The target is a DUF4279 domain-containing protein from Paraburkholderia.

Target sequence: MNNPATSACDETFVTLCVYPKSAEIFDSVDEFSLVPPTLTSDRNGVFAWFWSTQSSVASRDVGEHLKFIVNLVSQAQLQMATLEDIGCKCWLSCFWVSSTGNGGPGLEPDVIASLSTLNLPLYFDIYFAEQE

Starting minibinder sequence: MADSPEREPVDFIDPDGKRRTAMASRDGDILRGALVTKDYVIAVEREGDEITLYTVPASEVPEDLLKEIDFLARNGPHELAYVIAKSFIESR

Co-folded model of the target and the binder:
């Protein structure tokens, strides 16, 4: 039997978002991570590093995306505490969309426990697609 | 720049009359976000019941900038997607 949270979902992914406070920090990503960001942004005086599961995890289960990110932080030796100490804003963002109009992301207790080790806020952007 | 924790959907009608939703960051009484569709890049601002749209055909946006706006609109911060989109639209 399919998990109701995954059967309702058309697409989901999770992104670790880090916002360096300065160009100096932004240019020094290798000092804070062994794995380069998926995407970076340096526009309008705002600096950002993103590590996204969108191209790496082929699952409609948010838990699989979150486990991937928890492992990525560990494998990359991402210096999250240091980044927060020098004033960088850091969070997890979850994109979740359903065309069937019902449901939502579900998190199992082991996923929640794993997430707590990151000490980061998690935000959801949930969309229900409308018929044309 | 507003902090990302305050985020809400904003519903609006695009230039073709289609119903759309953008995720927005809240700064006081104002919500700001952006949306990239097949046809448009849209920066949206809502204050109370009043919605303001800044739009440009997606074909007029350089590919790298369009990808960046779309990524920020989908991942946050939504206000950054708004600022970048609006700045581009106003500078043309």

All structures and effects on binding described here are computed, and none has been tested by experiment.

In round 1, when arginine 20 to tryptophan and proline 77 to glycine are introduced into the starting binder, predicted binding improves greatly. Trp20 reaches the target's Gln131 and Glu132, whereas arginine had no lasting partner. Loop residue Pro77 rested against target Tyr19 and Trp91; glycine only grazes Tyr19 and Phe50. Its flexibility may let the loop settle better, though either mutation could be responsible. Both are carried forward.

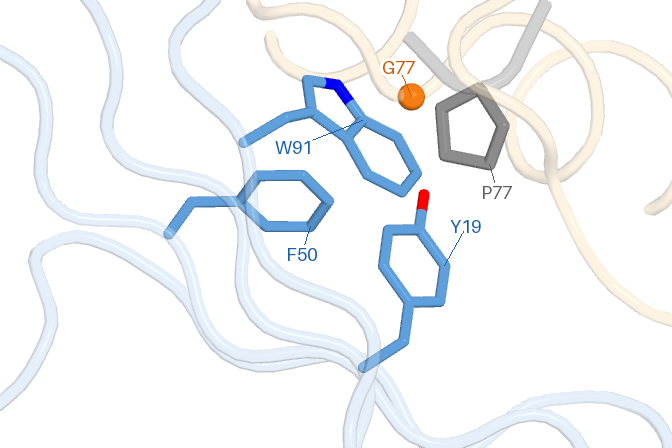
Proline 77 to glycine, with the old side chain gray, the new residue orange, and target Tyr19, Phe50 and Trp91 blue. These views use one predicted model apiece and draw its polar contacts as dashes; the description keeps to bonds found in a majority of the models.

In round 2, with aspartate 3 to arginine, glutamate 45 to leucine, arginine 46 to lysine and asparagine 75 to histidine, the binder is predicted to bind more tightly. Arg3 gives up a hydrogen bond to target Tyr19 but lies against that ring and Val46. In its loop, His75 keeps asparagine's hydrogen bonds to target Thr15, Ser52 and Gln54 and adds packing against Gln54. Binder positions 45 and 46 make no stable contact, so the added packing may explain the gain. All four mutations join the best design so far.

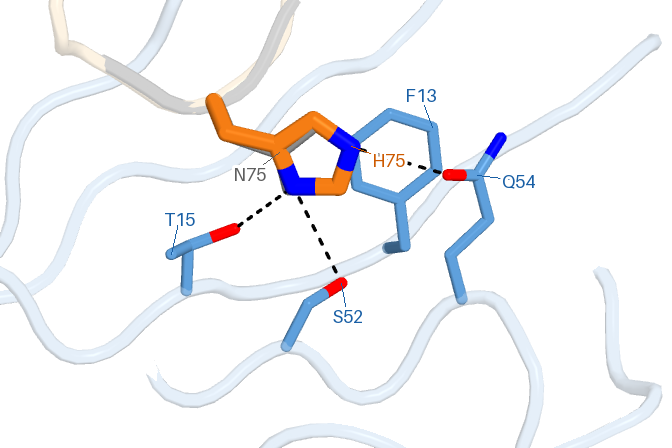
Asparagine 75 to histidine, with target Phe13, Thr15, Ser52 and Gln54.

Round 3 looks at lysine 18 to histidine and glycine 77 to valine. The prediction is sharply reduced binding. Lys18 only brushed target Glu130, so suspicion falls on Val77. It presses against target Phe50 and may displace the loop, since binder Gly76 loses its backbone hydrogen bond to target Tyr19.

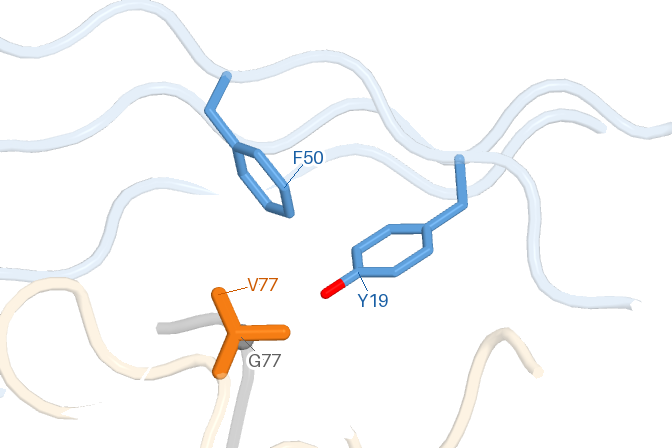
Glycine 77 to valine, with target Tyr19 and Phe50.

In round 4, methionine 23 to isoleucine, glutamate 68 to serine, phenylalanine 71 to tyrosine and glycine 77 to lysine greatly lower predicted binding. The binder docks differently, with Tyr71 hydrogen bonding to target Thr15 and Lys77 pairing with target Glu11. These new bonds apparently cannot replace the old arrangement, in which Met23 lay against target Asp125 and Tyr127 and Glu68 formed a salt bridge with target Arg43.

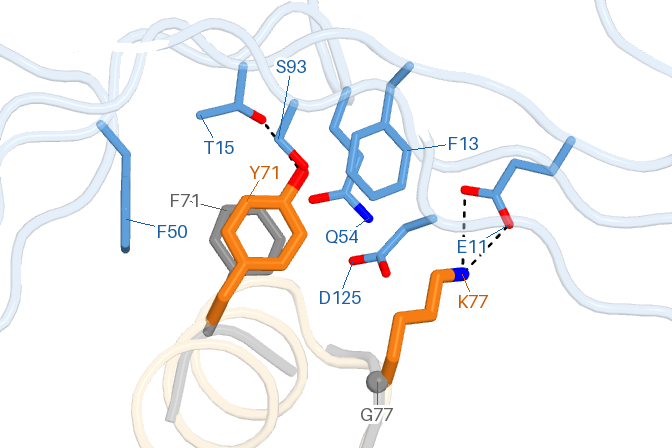
Phenylalanine 71 to tyrosine and glycine 77 to lysine, with the old binder overlaid on the new pose near target Glu11, Phe13, Thr15 and Phe50.

Under round 5's mutations, proline 5 to asparagine and arginine 7 to lysine, the modeled interface becomes much weaker. Yet Asn5 still meets target Trp91 and Tyr123, and Lys7, on the first strand, keeps the hydrogen bond to target Ser93 and the salt bridge to Asp125. Binder Arg3 leaves target Tyr19, but the contacts do not explain so large a drop.

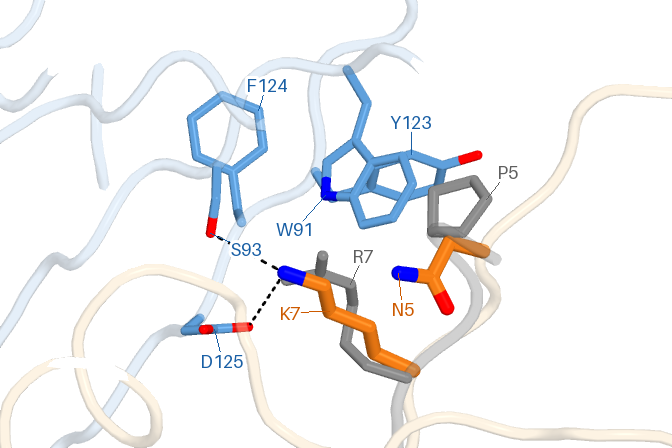
Arginine 7 to lysine and proline 5 to asparagine, with target Trp91, Ser93, Tyr123 and Asp125.

When round 6 introduces arginine 7 to threonine, methionine 23 to glutamate, glutamate 68 to asparagine and leucine 72 to tryptophan, predicted binding declines steeply. The binder shifts, and its salt bridges to target Asp125 and Arg43 disappear. Glu23 also puts a negative charge beside target Asp125, which probably repels it. Trp72 extends to target Thr40 and Ser41 without rescuing the design.

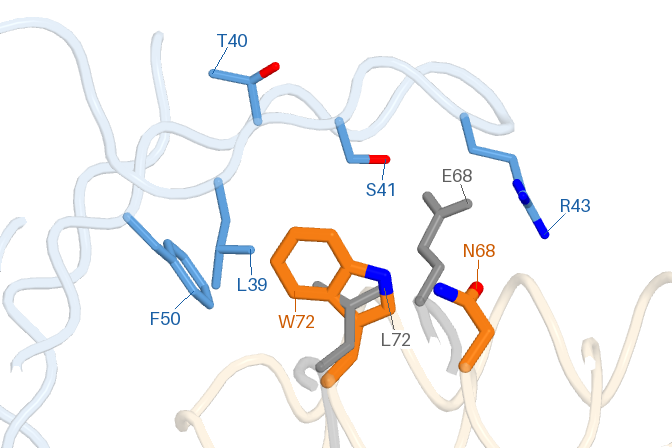
Leucine 72 to tryptophan and glutamate 68 to asparagine, with target Leu39, Thr40, Ser41, Arg43 and Phe50.

With proline 5 to isoleucine and glycine 76 to asparagine in round 7, the binder is expected to bind far more loosely. Asn76 gains a hydrogen bond to target Trp91 and lies against Cys17 and Ser93. It may crowd out binder Arg7, whose bond to that serine vanishes. Ile5 also loses proline's contact with target Tyr123.

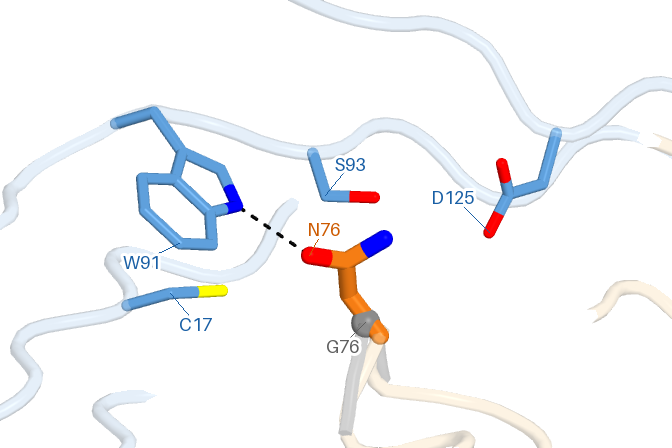
Glycine 76 to asparagine, with target Cys17, Trp91 and Ser93.

Round 8 examines alanine 2 to valine and lysine 18 to arginine. The prediction is essentially unchanged binding. Neither new side chain holds onto the target, and only Lys18's faint touch on target Glu130 is lost, which suggests that both positions are peripheral. The mutations are not kept.

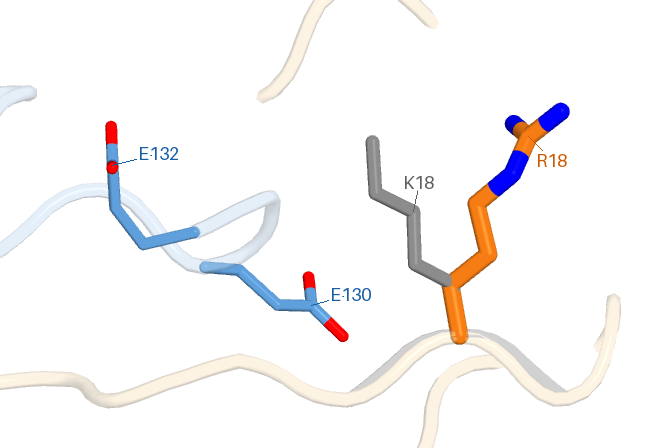
Lysine 18 to arginine, with target Glu130 and Glu132.

In round 9, serine 4 to glutamate, lysine 38 to serine, histidine 75 to asparagine and glycine 77 to asparagine sharply lower computed binding. Of histidine's target partners, Asn75 retains Thr15 but loses Phe13, Ser52 and Gln54. Target Tyr19 now bonds to binder Asn77 instead of the Gly76 backbone. Asn75 made the fuller network after round 1, so the side chain at 77 may be disturbing the loop.

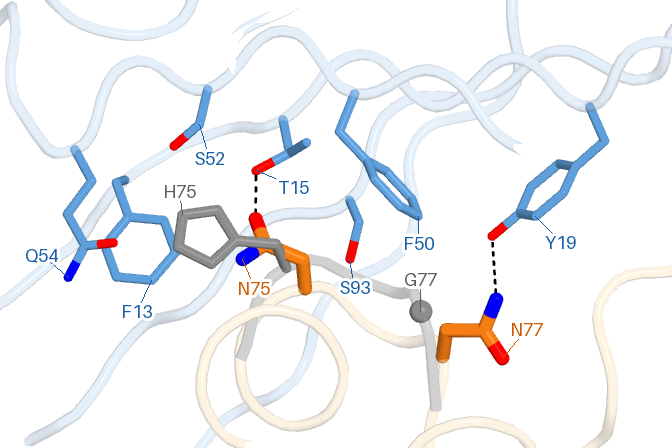
Histidine 75 and glycine 77 each to asparagine, with target Phe13, Thr15, Tyr19, Ser52 and Gln54.

Under round 10's tryptophan 20 to histidine, methionine 23 to valine, glycine 76 to isoleucine and glycine 77 to phenylalanine, the interface is predicted to be far weaker. The binder cannot be placed reliably, so there are no new contacts to interpret. Bulky replacements for both glycines plausibly keep the loop from fitting.

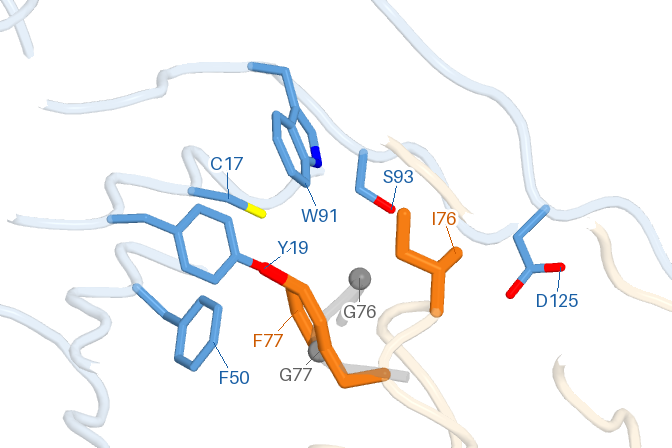
Glycine 76 to isoleucine and glycine 77 to phenylalanine, with target Cys17, Tyr19, Phe50 and Trp91.

When glycine 77 to serine and histidine 78 to phenylalanine enter the best design so far in round 11, predicted binding declines. Ser77 hydrogen bonds to target Tyr19, while binder Gly76 no longer does. On the second helix, Phe78 touches target Asp125 but lacks the donor that let histidine bond to the carboxylate. Either loss could matter.

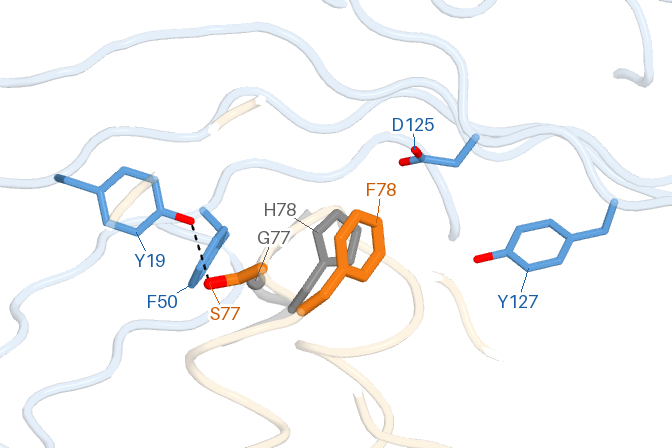
Glycine 77 to serine and histidine 78 to phenylalanine, with target Tyr19, Phe50 and Asp125.

With arginine 3 to tryptophan, lysine 38 to aspartate, leucine 80 to aspartate and isoleucine 84 to phenylalanine in round 12, the binder is predicted to bind more loosely. Leu80, on the second helix, spanned target Tyr19, Ser41, Arg43, Val46 and Phe50. Aspartate reaches only Tyr19 and Val46, and its charge probably suits this largely nonpolar patch poorly. Trp3 moves to target Lys89 and Trp91, while Phe84 stays against target Arg43.

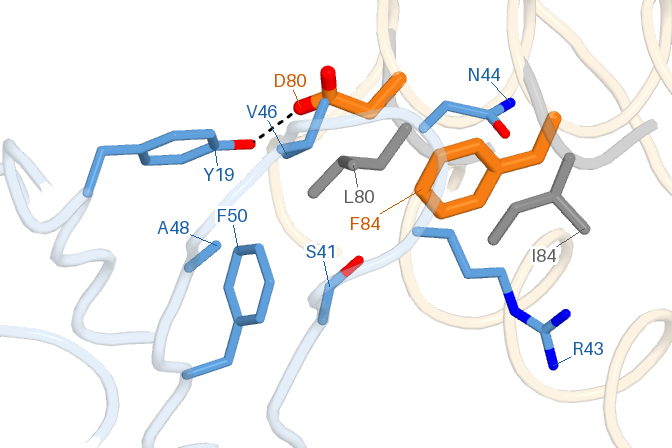
Leucine 80 to aspartate and isoleucine 84 to phenylalanine, with target Tyr19, Arg43, Val46 and Phe50.

Round 13 considers leucine 72 to methionine and arginine 74 to valine, both on the first helix. The prediction is reduced binding. Met72 keeps target Phe50 but loses Leu39, while Val74 preserves contact with target Phe13 and Phe95. Binder Arg3 and Gly76 lose their hold on target Tyr19, so part of the cost may be indirect.

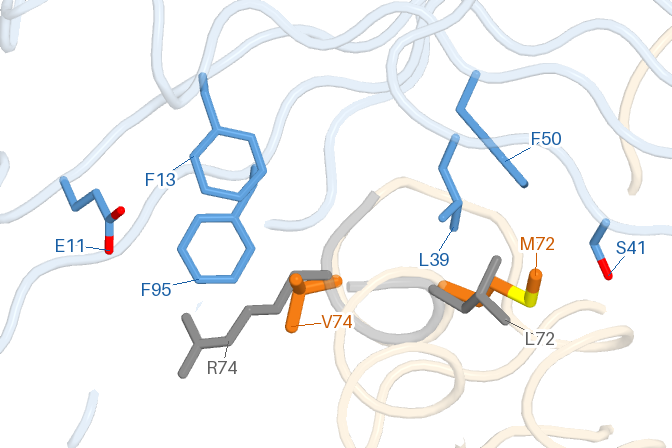
Arginine 74 to valine and leucine 72 to methionine, with target Phe13, Leu39, Phe50 and Phe95.

In round 14, methionine 23 to serine, alanine 43 to leucine, isoleucine 69 to leucine and valine 83 to glutamine lower predicted binding. Ser23 keeps methionine's partners and adds a hydrogen bond to target Asp125. The new leucines make no stable target contact, and Gln83 only skims target Asn44. The cause is unclear, although binder Leu80 loses target Arg43 and Phe50, and binder Gly76 loses its backbone bond.

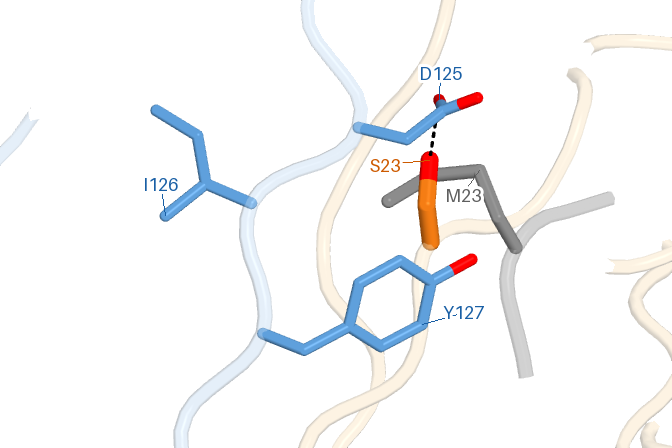
Methionine 23 to serine, with target Asp125, Ile126 and Tyr127.

Under round 15's arginine 3 to lysine and phenylalanine 71 to valine, the modeled interface becomes much weaker. From the first helix, Phe71 covered target Thr38, Leu39, Phe50 and Ser52. Valine reaches only Leu39 and is probably too small for this surface. Lys3 also gives up arginine's contacts with target Tyr19 and Val46.

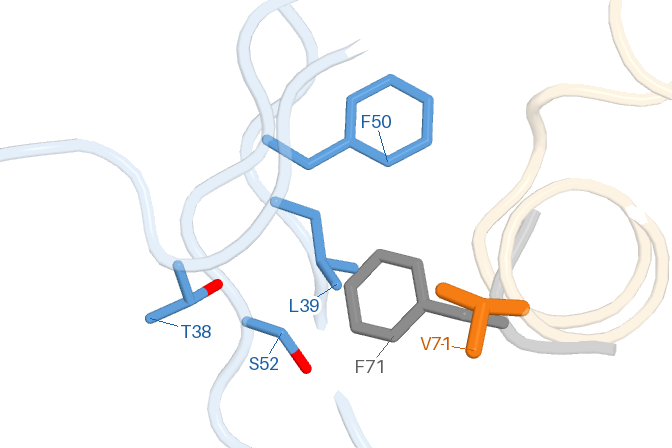
Phenylalanine 71 to valine, with target Thr38, Leu39, Phe50 and Ser52.

When round 16 introduces proline 5 to phenylalanine, glutamate 68 to aspartate, phenylalanine 71 to leucine and isoleucine 84 to serine, predicted binding declines sharply. Phe5 spreads further around target Trp91 and Asp68 keeps the salt bridge to target Arg43, but Ser84 hardly reaches that arginine. Leu71, like valine, meets only target Leu39, suggesting that hydrophobicity alone cannot replace the ring.

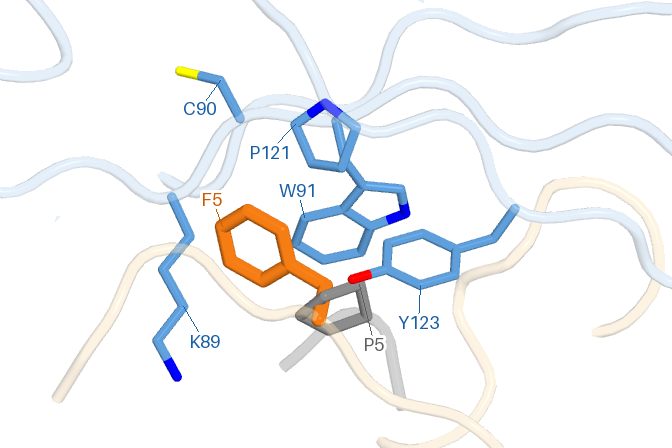
Proline 5 to phenylalanine, with target Lys89, Cys90, Trp91, Pro121 and Tyr123.

With arginine 7 to leucine and valine 83 to isoleucine in round 17, the binder is expected to bind more loosely. Shorter and uncharged, Leu7 loses target Ser93, Tyr123 and Asp125. New contacts from Ile83 to target Asn44 and Val46, and from binder Ser4 to target Tyr123, may partly offset the loss.

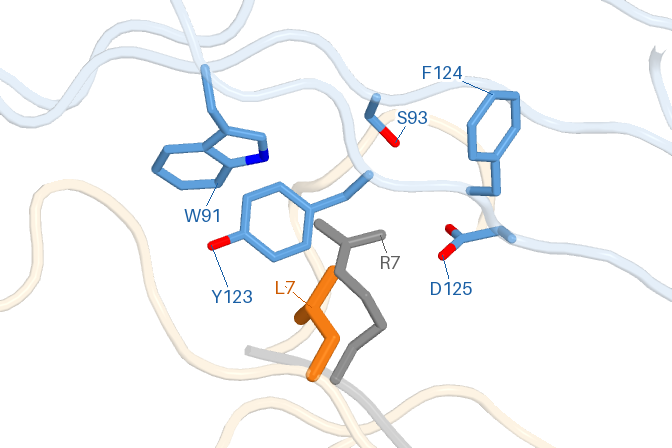
Arginine 7 to leucine, with target Ser93, Tyr123 and Asp125.

Round 18 looks at arginine 7 to serine and leucine 80 to phenylalanine. The prediction is greatly reduced binding. Ser7 offers just a hydrogen bond to target Asp125 in place of arginine's salt bridge and neighboring contacts. Phe80 trades target Arg43 and Phe50 for Ala48, so its flat ring may fit less well than branched leucine.

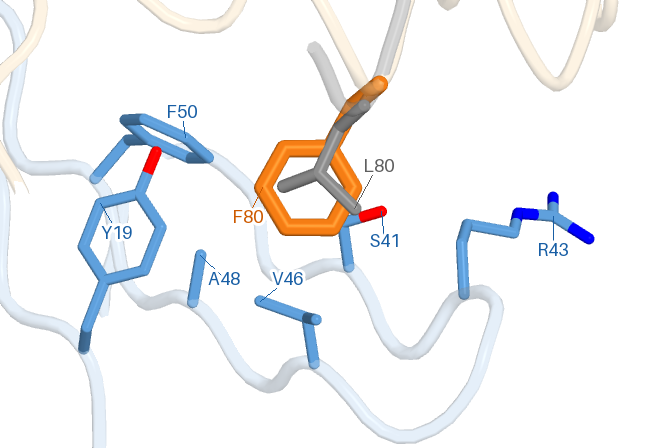
Leucine 80 to phenylalanine, with target Tyr19, Ser41, Arg43, Val46, Ala48 and Phe50.

In round 19, tryptophan 20 to lysine, alanine 22 to serine, tyrosine 40 to glutamate and isoleucine 84 to valine lower predicted binding. In the best design so far, none of the three strand positions has a lasting target partner, not even Trp20, and the new Val84 still meets target Arg43. These direct contacts explain little, though binder Gly76 loses its bond to target Tyr19 and binder Leu80 leaves target Phe50.

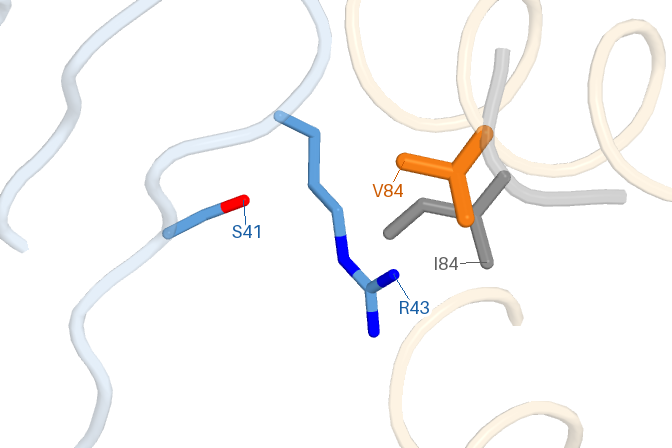
Isoleucine 84 to valine, with target Ser41 and Arg43.

The best design overall comes from round 2. It carries Arg3, Trp20, Leu45, Lys46, His75 and Gly77, has a confidently modeled interface, and is predicted to bind far better than the starting binder.

Final sequence: MARSPEREPVDFIDPDGKRWTAMASRDGDILRGALVTKDYVIAVLKEGDEITLYTVPASEVPEDLLKEIDFLARHGGHELAYVIAKSFIESR

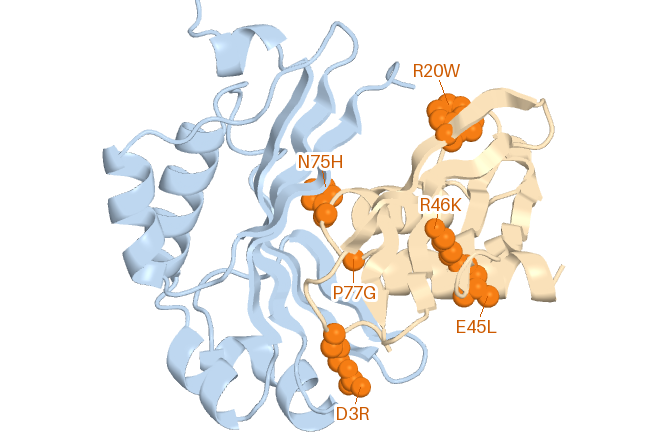
The whole final complex, with the target pale blue, the binder pale orange and side chains that differ from the start as orange spheres.

Because every round combines mutations, preferences at single positions remain inferences. The predictions favor a hydrophobic center of binder Phe71, Leu72 and Leu80 around target Phe50. Beside it they favor a loop with His75 hydrogen bonding to target Thr15, Ser52 and Gln54, followed by glycines at 76 and 77, with the Gly76 backbone bonded to target Tyr19.

Around target Asp125, they favor a positive charge from binder Arg7, a hydrogen bond from His78 and uncharged packing from Met23. Elsewhere they favor binder Glu68 and Ile84 against target Arg43, binder Pro5 against target Trp91 and Tyr123, and binder Arg3 against target Tyr19 and Val46. In the binder, the predictions argue against side chains at 76 or 77, smaller aliphatic residues at 71, acidic residues at 23 or 80, and shorter replacements for Arg7, even when the altered design gains new contacts.